# Editing a minibinder against a DUF6292 family protein

The target is a DUF6292 family protein from Sciscionella, possibly a single domain of the full protein. The binder is a 77-residue minibinder with two helices.

Target sequence: MYNESDIDWLDWALRTYVHRVAAGFGLGPGATCCEVAELANAYIALATPAPHRPDREAALVWDQRYGWAFGIETYSGEDLLILAYHTEKLLPEPDAVVTFVKSVRAEPENYPTPADPPRFDTTTEELTSQLLTYLPVVG

Starting binder sequence: MTPEEARRLYERGERSLAFLQGRYAELEVELAIEVERALAAGLDPDDVEVVGEPRRELRAKRYMMKQIRKFLARMAQ

Co-folded model of the target and the binder:
């Protein structure tokens, strides 16, 4: 059956995964937003600012091409200055993302900058299949 | 439009126009509800010093609405 349900399934699976990542920071679903447009992408509003910029709010962003990235907000959350990319996996375990943020906050120079971002060539079908590993048993 | 055509449009981003316009409208409604609730509670919804969960919800919605606007603007060119 070829219909928009495949897109809705990706959208649901992405939200489920992102909610689990946010829970690792003690954050509920309201701190997140996910959208599947040209590419799948997501945002998590972090509660704690970066140590080097205590006057700026911090966030995690994820997209299908670059994976997770940690950044600080420049204005009302409209633009983000990316400080570091998680380079190892497109869809790391939620606790690995928590570890990534802790490490970036402690030693930001150890992570790739925007001039050297990772690149993933994951198709939408591959992305959906990988996200299924994070679905709860009951649904 | 057939399901196969819809999938091809999605994969090329073309299916996204009407879908994203609808998603943007939904986010606008959700944001307006949060603003109305803040006003009913005696809070200033435009005060950037409002901290905690309501502030994070605003940030997340505003970020995603901007991504949608950027995509829609590109499609109009």
């Amino acid at each position: 059956m070829y219909n928009e349900s495949d897109i809705d399934w990706l959208d649901w699976a992405l939200r489920t995964y992102v909610h689990r990542v946010a829970a690792g920071f003690g954050l509920g679903p309201g701190a997140t937003c996910c959208e599947v447009a040209e590419l799948a992408n997501a945002y998590i509003a972090l509660a704690t600012p970066a140590p080097h910029r205590p006057d700026r709010e911090a966030a995690l962003v994820w997209d299908q091409r670059y994976g997770w990235a940690f950044g600080i907000e420049t204005y009302s959350g409209e633009d983000l200055l990316i400080l570091a990319y998680h380079t190892e996996k497109l869809l790391p375990e939620p606790d690995a993302v928590v570890t990534f943020v802790k490490s970036v906050r402690a030693e930001p120079e150890n992570y790739p900058t925007p001039a050297d971002p990772p690149r993933f060539d994951t198709t939408t079908e591959e992305l959906t299949s990988q996200l299924l590993t994070y679905l709860p048993v009951v649904g | 439009m057939t399901p196969e055509e819809a999938r091809r449009l999605y994969e090329r981003g073309e299916r996204s126009l009407a879908f994203l316009q609808g998603r943007y409208a939904e986010l606008e409604v959700e944001l307006a509800i949060e603003v109305e609730r803040a006003l009913a509670a005696g809070l200033d919804p435009d005060d950037v010093e409002v901290v905690g969960e309501p502030r994070r919800e605003l940030r997340a919605k505003r970020y995603m609405m901007k991504q949608i606007r950027k995509f829609l603007a590109r499609m109009a060119q």

The target site centers on strands that include T32 to V36, N41 to Y43, A45 and E73. Around them lie helical residues such as D8 and D11 and loop residues such as E38, E57, E78 and D79.

All structures and outcomes here are computed from models of the interface, and none is measured. Each trial edits the current lead, initially the starting binder, and is compared with it.

## Trial 1: R59->M

R59->M, in helix 2, is predicted to reduce affinity. The edit trades a positive charge for a neutral, flexible side chain. Neither version has a reliable pose, so contacts cannot explain the difference. The starting binder remains the current lead.

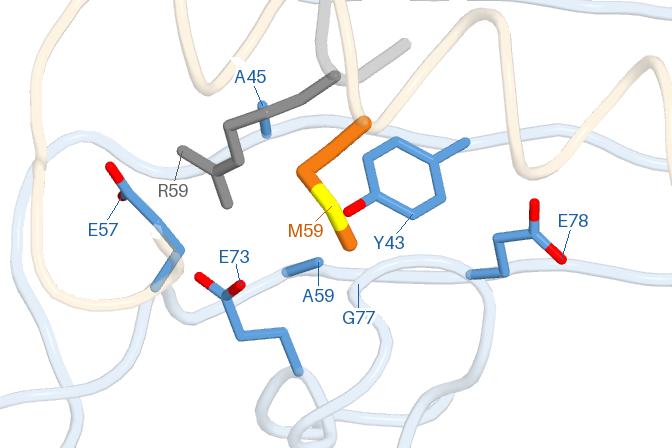
R59->M near target Y43, E57 and E73, with the old side chain in gray, the new one in orange and target residues in blue. Only one of the repeated predictions is pictured each time, with dashes for its possible hydrogen bonds; the discussion ignores those that don't recur across predictions.

## Trial 2: A40->G

A40->G, in helix 1, counts as a gain for predicted binding. The complex now has a credible pose, although G40 makes no consistent contact with the target. Any benefit is presumably indirect, perhaps through added backbone freedom. The edit is carried forward.

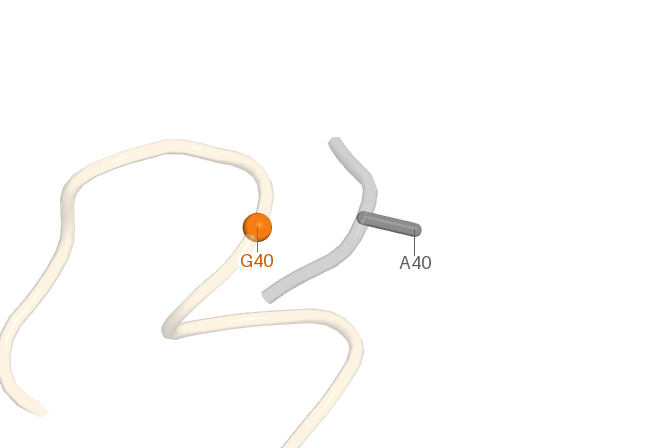
A40->G, with no target residue near enough to be drawn.

## Trial 3: R59->Y

Once R59->Y is made, the binder is expected to hold the target far more loosely than the current lead does. In the lead, R59 rests against target A45 and E57, hydrogen-bonds to the backbone of L46 and A58, and forms salt bridges with E57 and E73. With tyrosine, the model finds no reliable pose. A neutral ring probably cannot replace arginine's charge and multiple hydrogen-bond donors in this acidic spot. The edit is dropped.

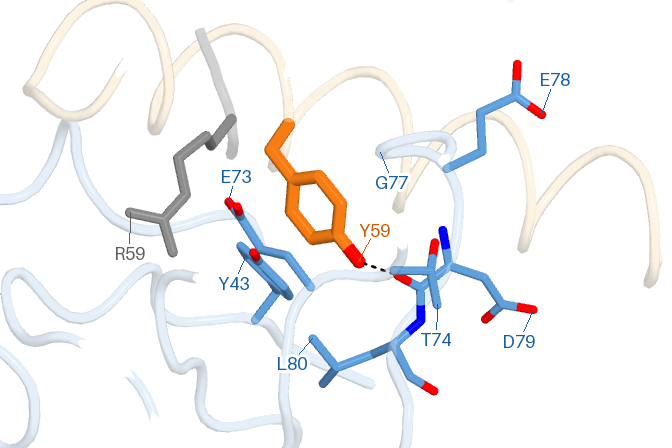
R59->Y near target Y43, E73, E78 and D79.

## Trial 4: R8->S, F19->M, R59->Q and A60->D

With R8->S, F19->M, R59->Q and A60->D, the modelled complex is much less stable, and its pose becomes uncertain. In helix 1, R8 has no lasting contact to lose, and F19 only grazes target E35 and V36. The helix 2 edits are likelier causes, though neither is isolated. Glutamine removes the charge of R59, and aspartate puts a negative charge where A60 sits against target T32 and Y43. The set is rejected.

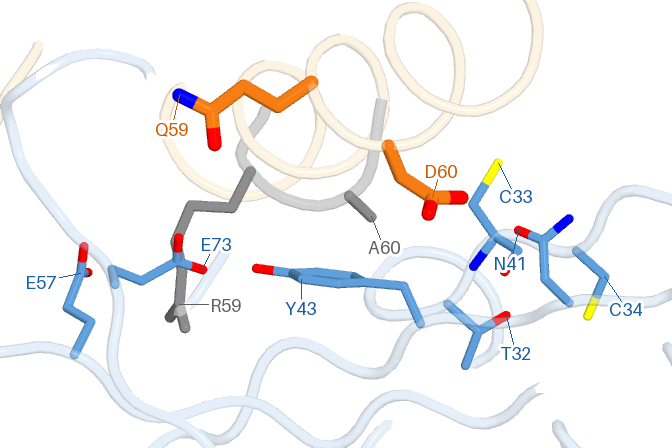
R59->Q and A60->D, laid onto the earlier design's pose, near target T32, Y43, E57 and E73.

## Trial 5: R8->H, L9->D, E57->D and K66->R

The predicted grip loosens with R8->H, L9->D, E57->D and K66->R. Binder positions 8 and 9 make no consistent contact before or after, and D57 keeps the contact of E57 with target G30. R66 gains a salt bridge with target D79 in place of K66's hydrogen bonds to the G77 and E78 backbone. Binder R59 also loses its salt bridge with target E73. These losses may outweigh the gain, but no single edit can be blamed. The lead stands.

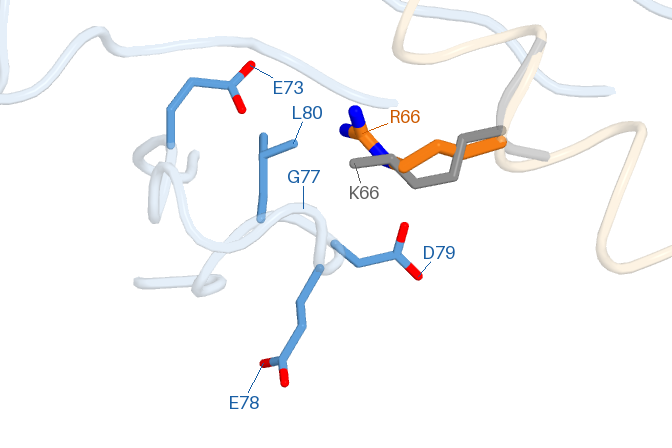
K66->R near target G77, E78 and D79.

## Trial 6: R23->K

With R23->K in helix 1, the model suggests much better binding. R23 packs against target E35 and forms a salt bridge with it, but also lies near the like charge of target R15. K23 has no persistent contact, and the pose shifts. Binder L9 now meets target Y2 and A37, and binder R12 pairs with target D8. Binder L20, R55 and R56 lose contacts with target A37, E57 and A31, respectively. The gain plausibly comes from the new seating rather than from any bond made by lysine. The edit is carried forward.

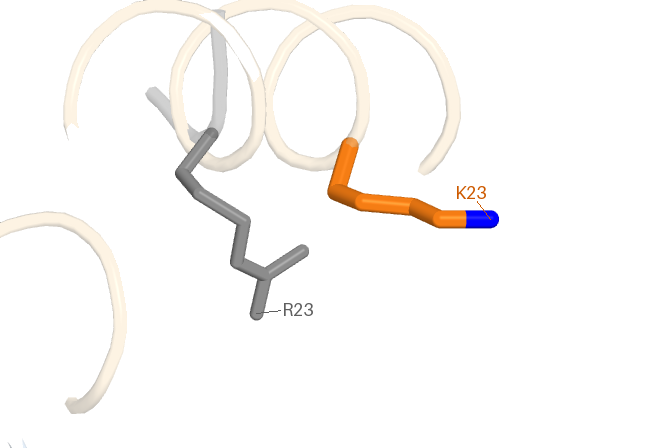
R23->K, with the old binder laid onto the new pose and no target residue near enough to be drawn.

## Trial 7: R59->M, A60->F, M64->Q and K66->A

R59->M, A60->F, M64->Q and K66->A are together predicted to reduce affinity sharply, leaving no dependable pose. All four alter the contact face of helix 2. They remove the charges that pair R59 with target E57 and E73 and K66 with target D79, and add bulk against target T32 and Y43. They also put a polar amide where M64 lies across target C33, C34, E35, N41 and A42. Any of these could contribute, and none is kept.

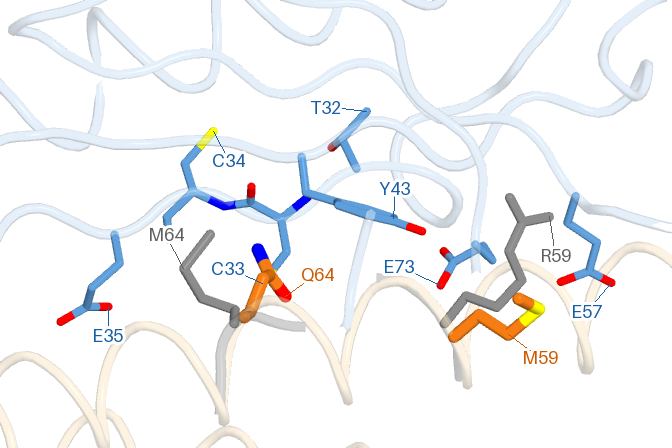
R59->M and M64->Q, laid onto the earlier design's pose, near target C33, C34, E35, E57 and E73.

## Trial 8: F71->E

F71->E, late in helix 2, rates as neutral for predicted binding. F71 lies against target A37 and E38, whereas E71 gives up that packing and brings a like charge near E38. The contacts look less favorable and do not explain the tie, although this edge of the interface may simply be tolerant. The lead keeps F71.

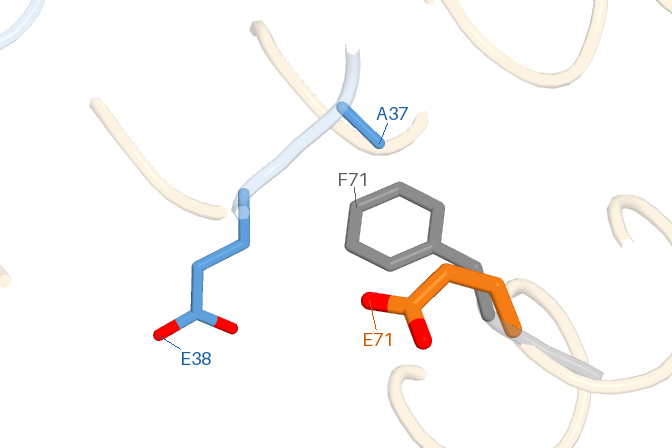
F71->E near target A37 and E38.

## Trial 9: M1->R, R15->H, Y63->K and K66->Y

Once M1->R, R15->H, Y63->K and K66->Y are made, the binder is expected to grip the target far more loosely. At the binder's N-terminus, R1 turns a faint contact with target E38 into a salt bridge. However, the salt bridges from binder R15 to target E4 and from K66 to target D79 disappear, and Y66 only packs against E78.

K63 still meets target Y43 and adds a hydrogen bond to the E78 backbone, but loses the tyrosine's contact with V61. Binder M64 also leaves target N41. Poorer packing and lost charge pairs probably share the cost. The set is dropped.

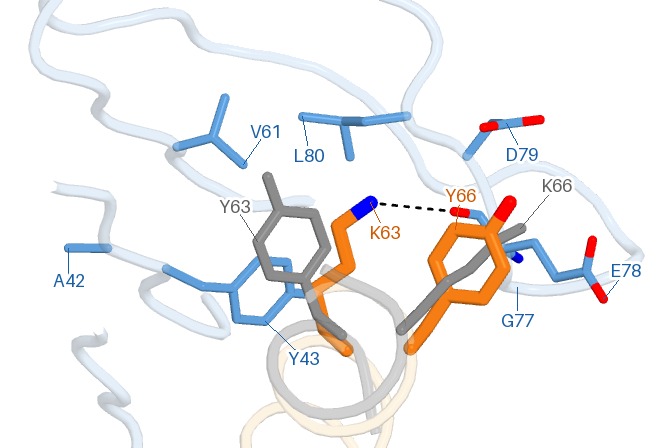
Y63->K and K66->Y near target Y43, V61, E78 and D79.

## Trial 10: E5->Q, R59->I, Y63->A and I68->V

With E5->Q, R59->I, Y63->A and I68->V, the modelled complex is far less stable and has no trustworthy pose. In the lead, binder E5 touches target M1, Y63 covers target Y43 and V61, and I68 meets target E35. Alanine and valine offer less packing surface, and isoleucine cannot make the side-chain bonds of R59. The result fits the earlier losses at position 59, without isolating that edit. The lead is unchanged.

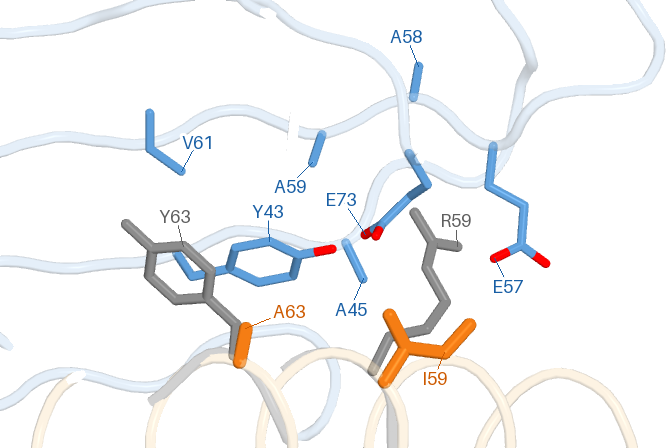
R59->I and Y63->A, laid onto the earlier design's pose, near target Y43, E57, V61 and E73.

## Trial 11: F19->E, K23->R, E30->M and P54->I

The predicted grip tightens with F19->E, K23->R, E30->M and P54->I. None of these positions, three in helix 1 and the last in helix 2, contacts the target consistently before or after. Elsewhere, binder R62 gains packing against target E78, and L9 loses target Y2. Replacing proline may steady helix 2, but the contacts do not identify a cause. Arginine returns to position 23 without its earlier contacts, so lysine is not required there in this background. All four edits are carried forward.

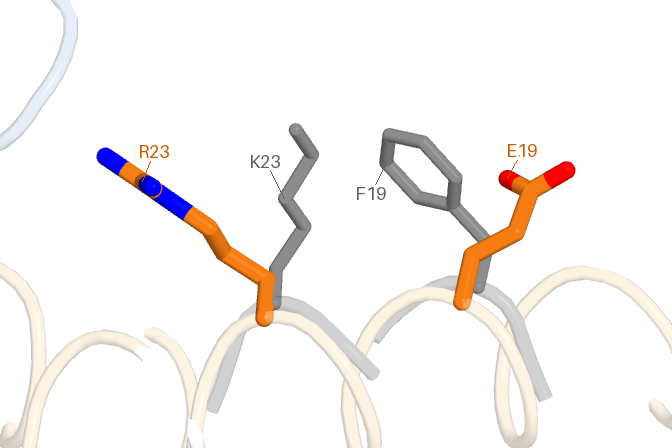
F19->E and K23->R, with no target residue near enough to be drawn.

## Trial 12: E57->S

With E57->S in helix 2, predicted binding stays about the same. Serine replaces packing against target G30 with a hydrogen bond to its backbone. Binder R12 gains a salt bridge with target E4, and K66 a hydrogen bond to the target E78 backbone. R62 and F71 lose packing against target E78 and E38, respectively. The exchanges appear to balance, and the lead keeps E57.

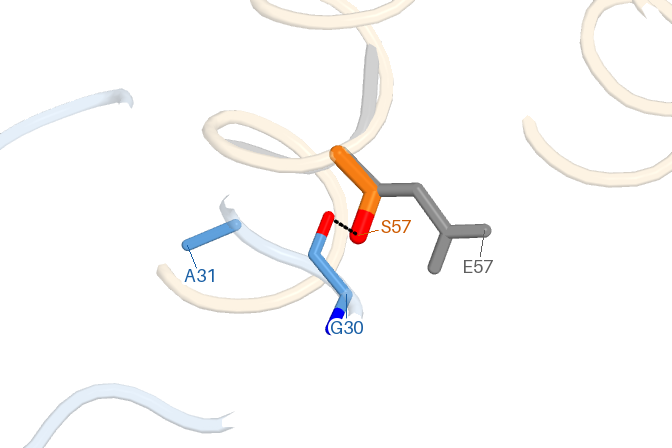
E57->S near target G30 and A31.

## Trial 13: R8->A

R8->A, in helix 1, is predicted to be affinity-neutral. R8 only brushes target E4, and alanine makes no lasting contact. A positive charge that is not paired with a target acid seems to add little here. The edit is not adopted.

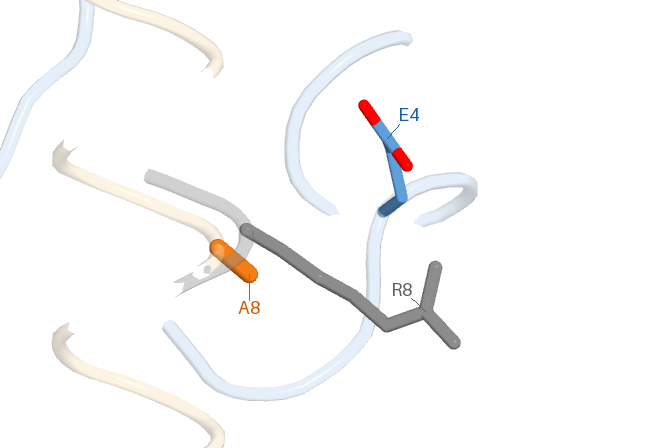
R8->A near target E4.

## Trial 14: S16->K, E57->M, R59->H and F71->N

S16->K, E57->M, R59->H and F71->N amount to a loss for predicted binding. In helix 1, K16 replaces serine's hydrogen bond to target E35 with salt bridges to D11 and E35 and a hydrogen bond to the C34 backbone. Binder M1, E5 and L9 also gain contact with target Y2.

In helix 2, M57 still meets target G30, while N71 loses target E38 and only skims A37. H59 retains packing against target E57 but none of arginine's polar bonds. That loss is the likeliest cause, since other single edits at positions 57 and 71 are neutral. The set is rejected.

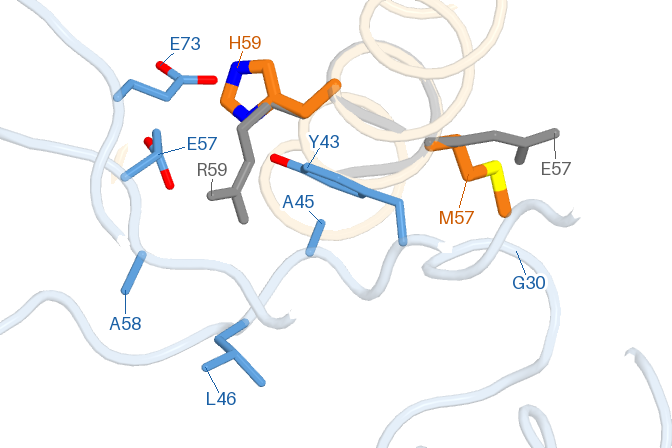
R59->H and E57->M near target G30, A45, E57 and E73.

## Trial 15: E5->Y, R12->N, G13->K and R62->H

Once E5->Y, R12->N, G13->K and R62->H are made, the binder is expected to hold the target more loosely. Y5 gains packing against target Y2 and I7. K13 turns a marginal contact with target E35 into a salt bridge and hydrogen-bonds to the V36 backbone. Binder K66 and K70 gain bonds to the target G77 backbone and D79, respectively.

Against this, N12 loses arginine's packing on target I7 and its salt bridges with D8 and D11, and H62 loses target G77 and E78. Binder S16 loses its bond to target E35, and M64 leaves target N41 and A42. The new contacts apparently fail to offset the displaced ones, and the lead stands.

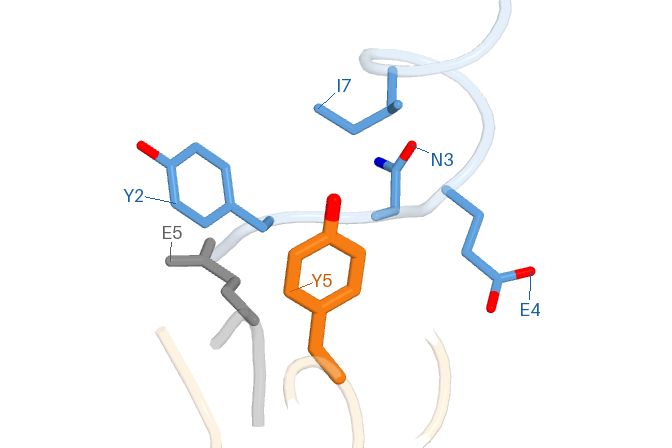
E5->Y near target Y2, E4 and I7.

## Trial 16: A60->Y

With A60->Y, the modelled complex is much less stable, and no reliable pose remains. A60 fits against target T32 and Y43, where a tyrosine ring probably has no room. The earlier sets with aspartate or phenylalanine here also lose their pose, consistent with a need for a small side chain. The edit is dropped.

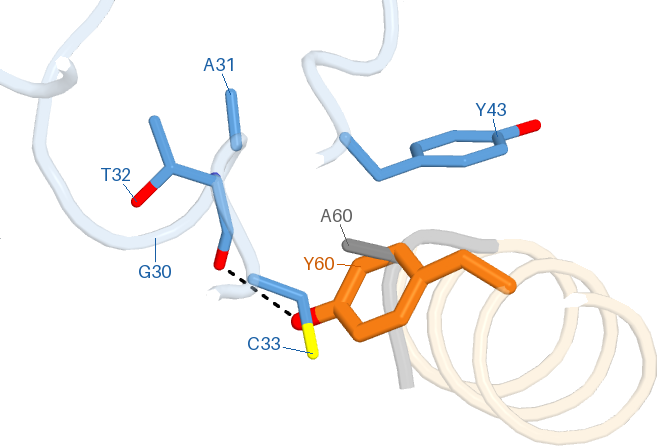
A60->Y near target T32, C33 and Y43.

## Trial 17: R74->K

The predicted grip neither tightens nor loosens appreciably with R74->K. Near the end of helix 2, lysine converts a glancing contact with target E38 into a salt bridge. The pair is probably exposed to water, where such bonds tend to contribute little. The lead keeps R74.

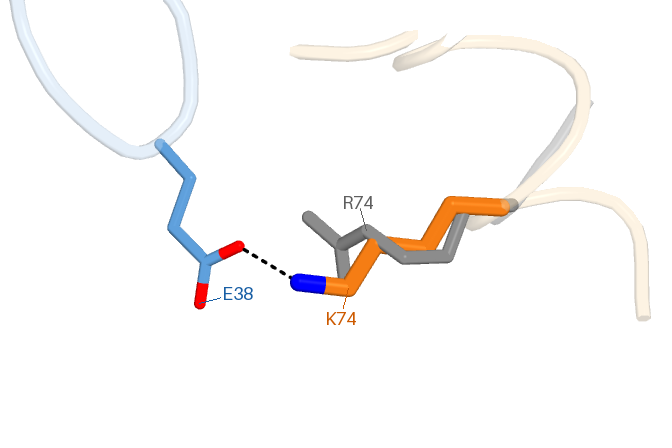
R74->K near target E38.

## The final design

The best design overall is the lead from trial 11, which has a confidently modelled interface and is predicted to bind far better than the starting binder. It carries F19->E, E30->M, A40->G and P54->I, with position 23 back at arginine. None of these positions contacts the target consistently, so the improvement probably reflects the binder's shape or seating.

Final binder sequence: MTPEEARRLYERGERSLAELQGRYAELEVMLAIEVERALGAGLDPDDVEVVGEIRRELRAKRYMMKQIRKFLARMAQ

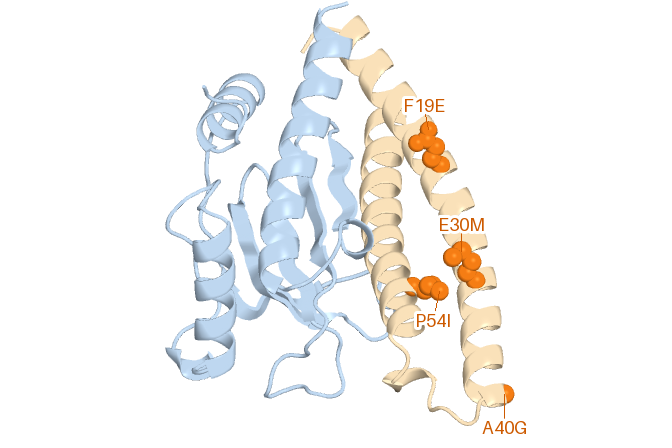
The whole final complex, with the target in pale blue, the binder in pale orange and side chains that differ from the start as orange spheres.

## What the target wants from a binder

The predictions favor a helix laid across the target's strands, with positive side chains reaching nearby acids. The clearest preferences are at binder positions 59 and 60. Arginine at 59 engages target E57, E73 and the L46 and A58 backbone, and every variant replacing it fares worse. Position 60 favors a small side chain, here alanine, against target T32 and Y43.

Evidence for the other contacts comes from combined edits and is less certain. It favors an aromatic residue at 63 over target Y43 and V61, and a flexible nonpolar residue at 64 over target C33 to E35, N41 and A42. It also favors positive side chains at 62 and 66 by the target's G77 to D79 loop, and arginine at 12 for target D8 and D11. Binder L9, S16, R56 and I68 add supporting contacts, while positions 8, 57, 71 and 74 tolerate the single edits tried.

The predictions argue against removing R59, adding bulk at 60, or giving up central packing for peripheral salt bridges. They also favor exploring positions outside the contact face, where edits can improve the modelled complex without touching the target.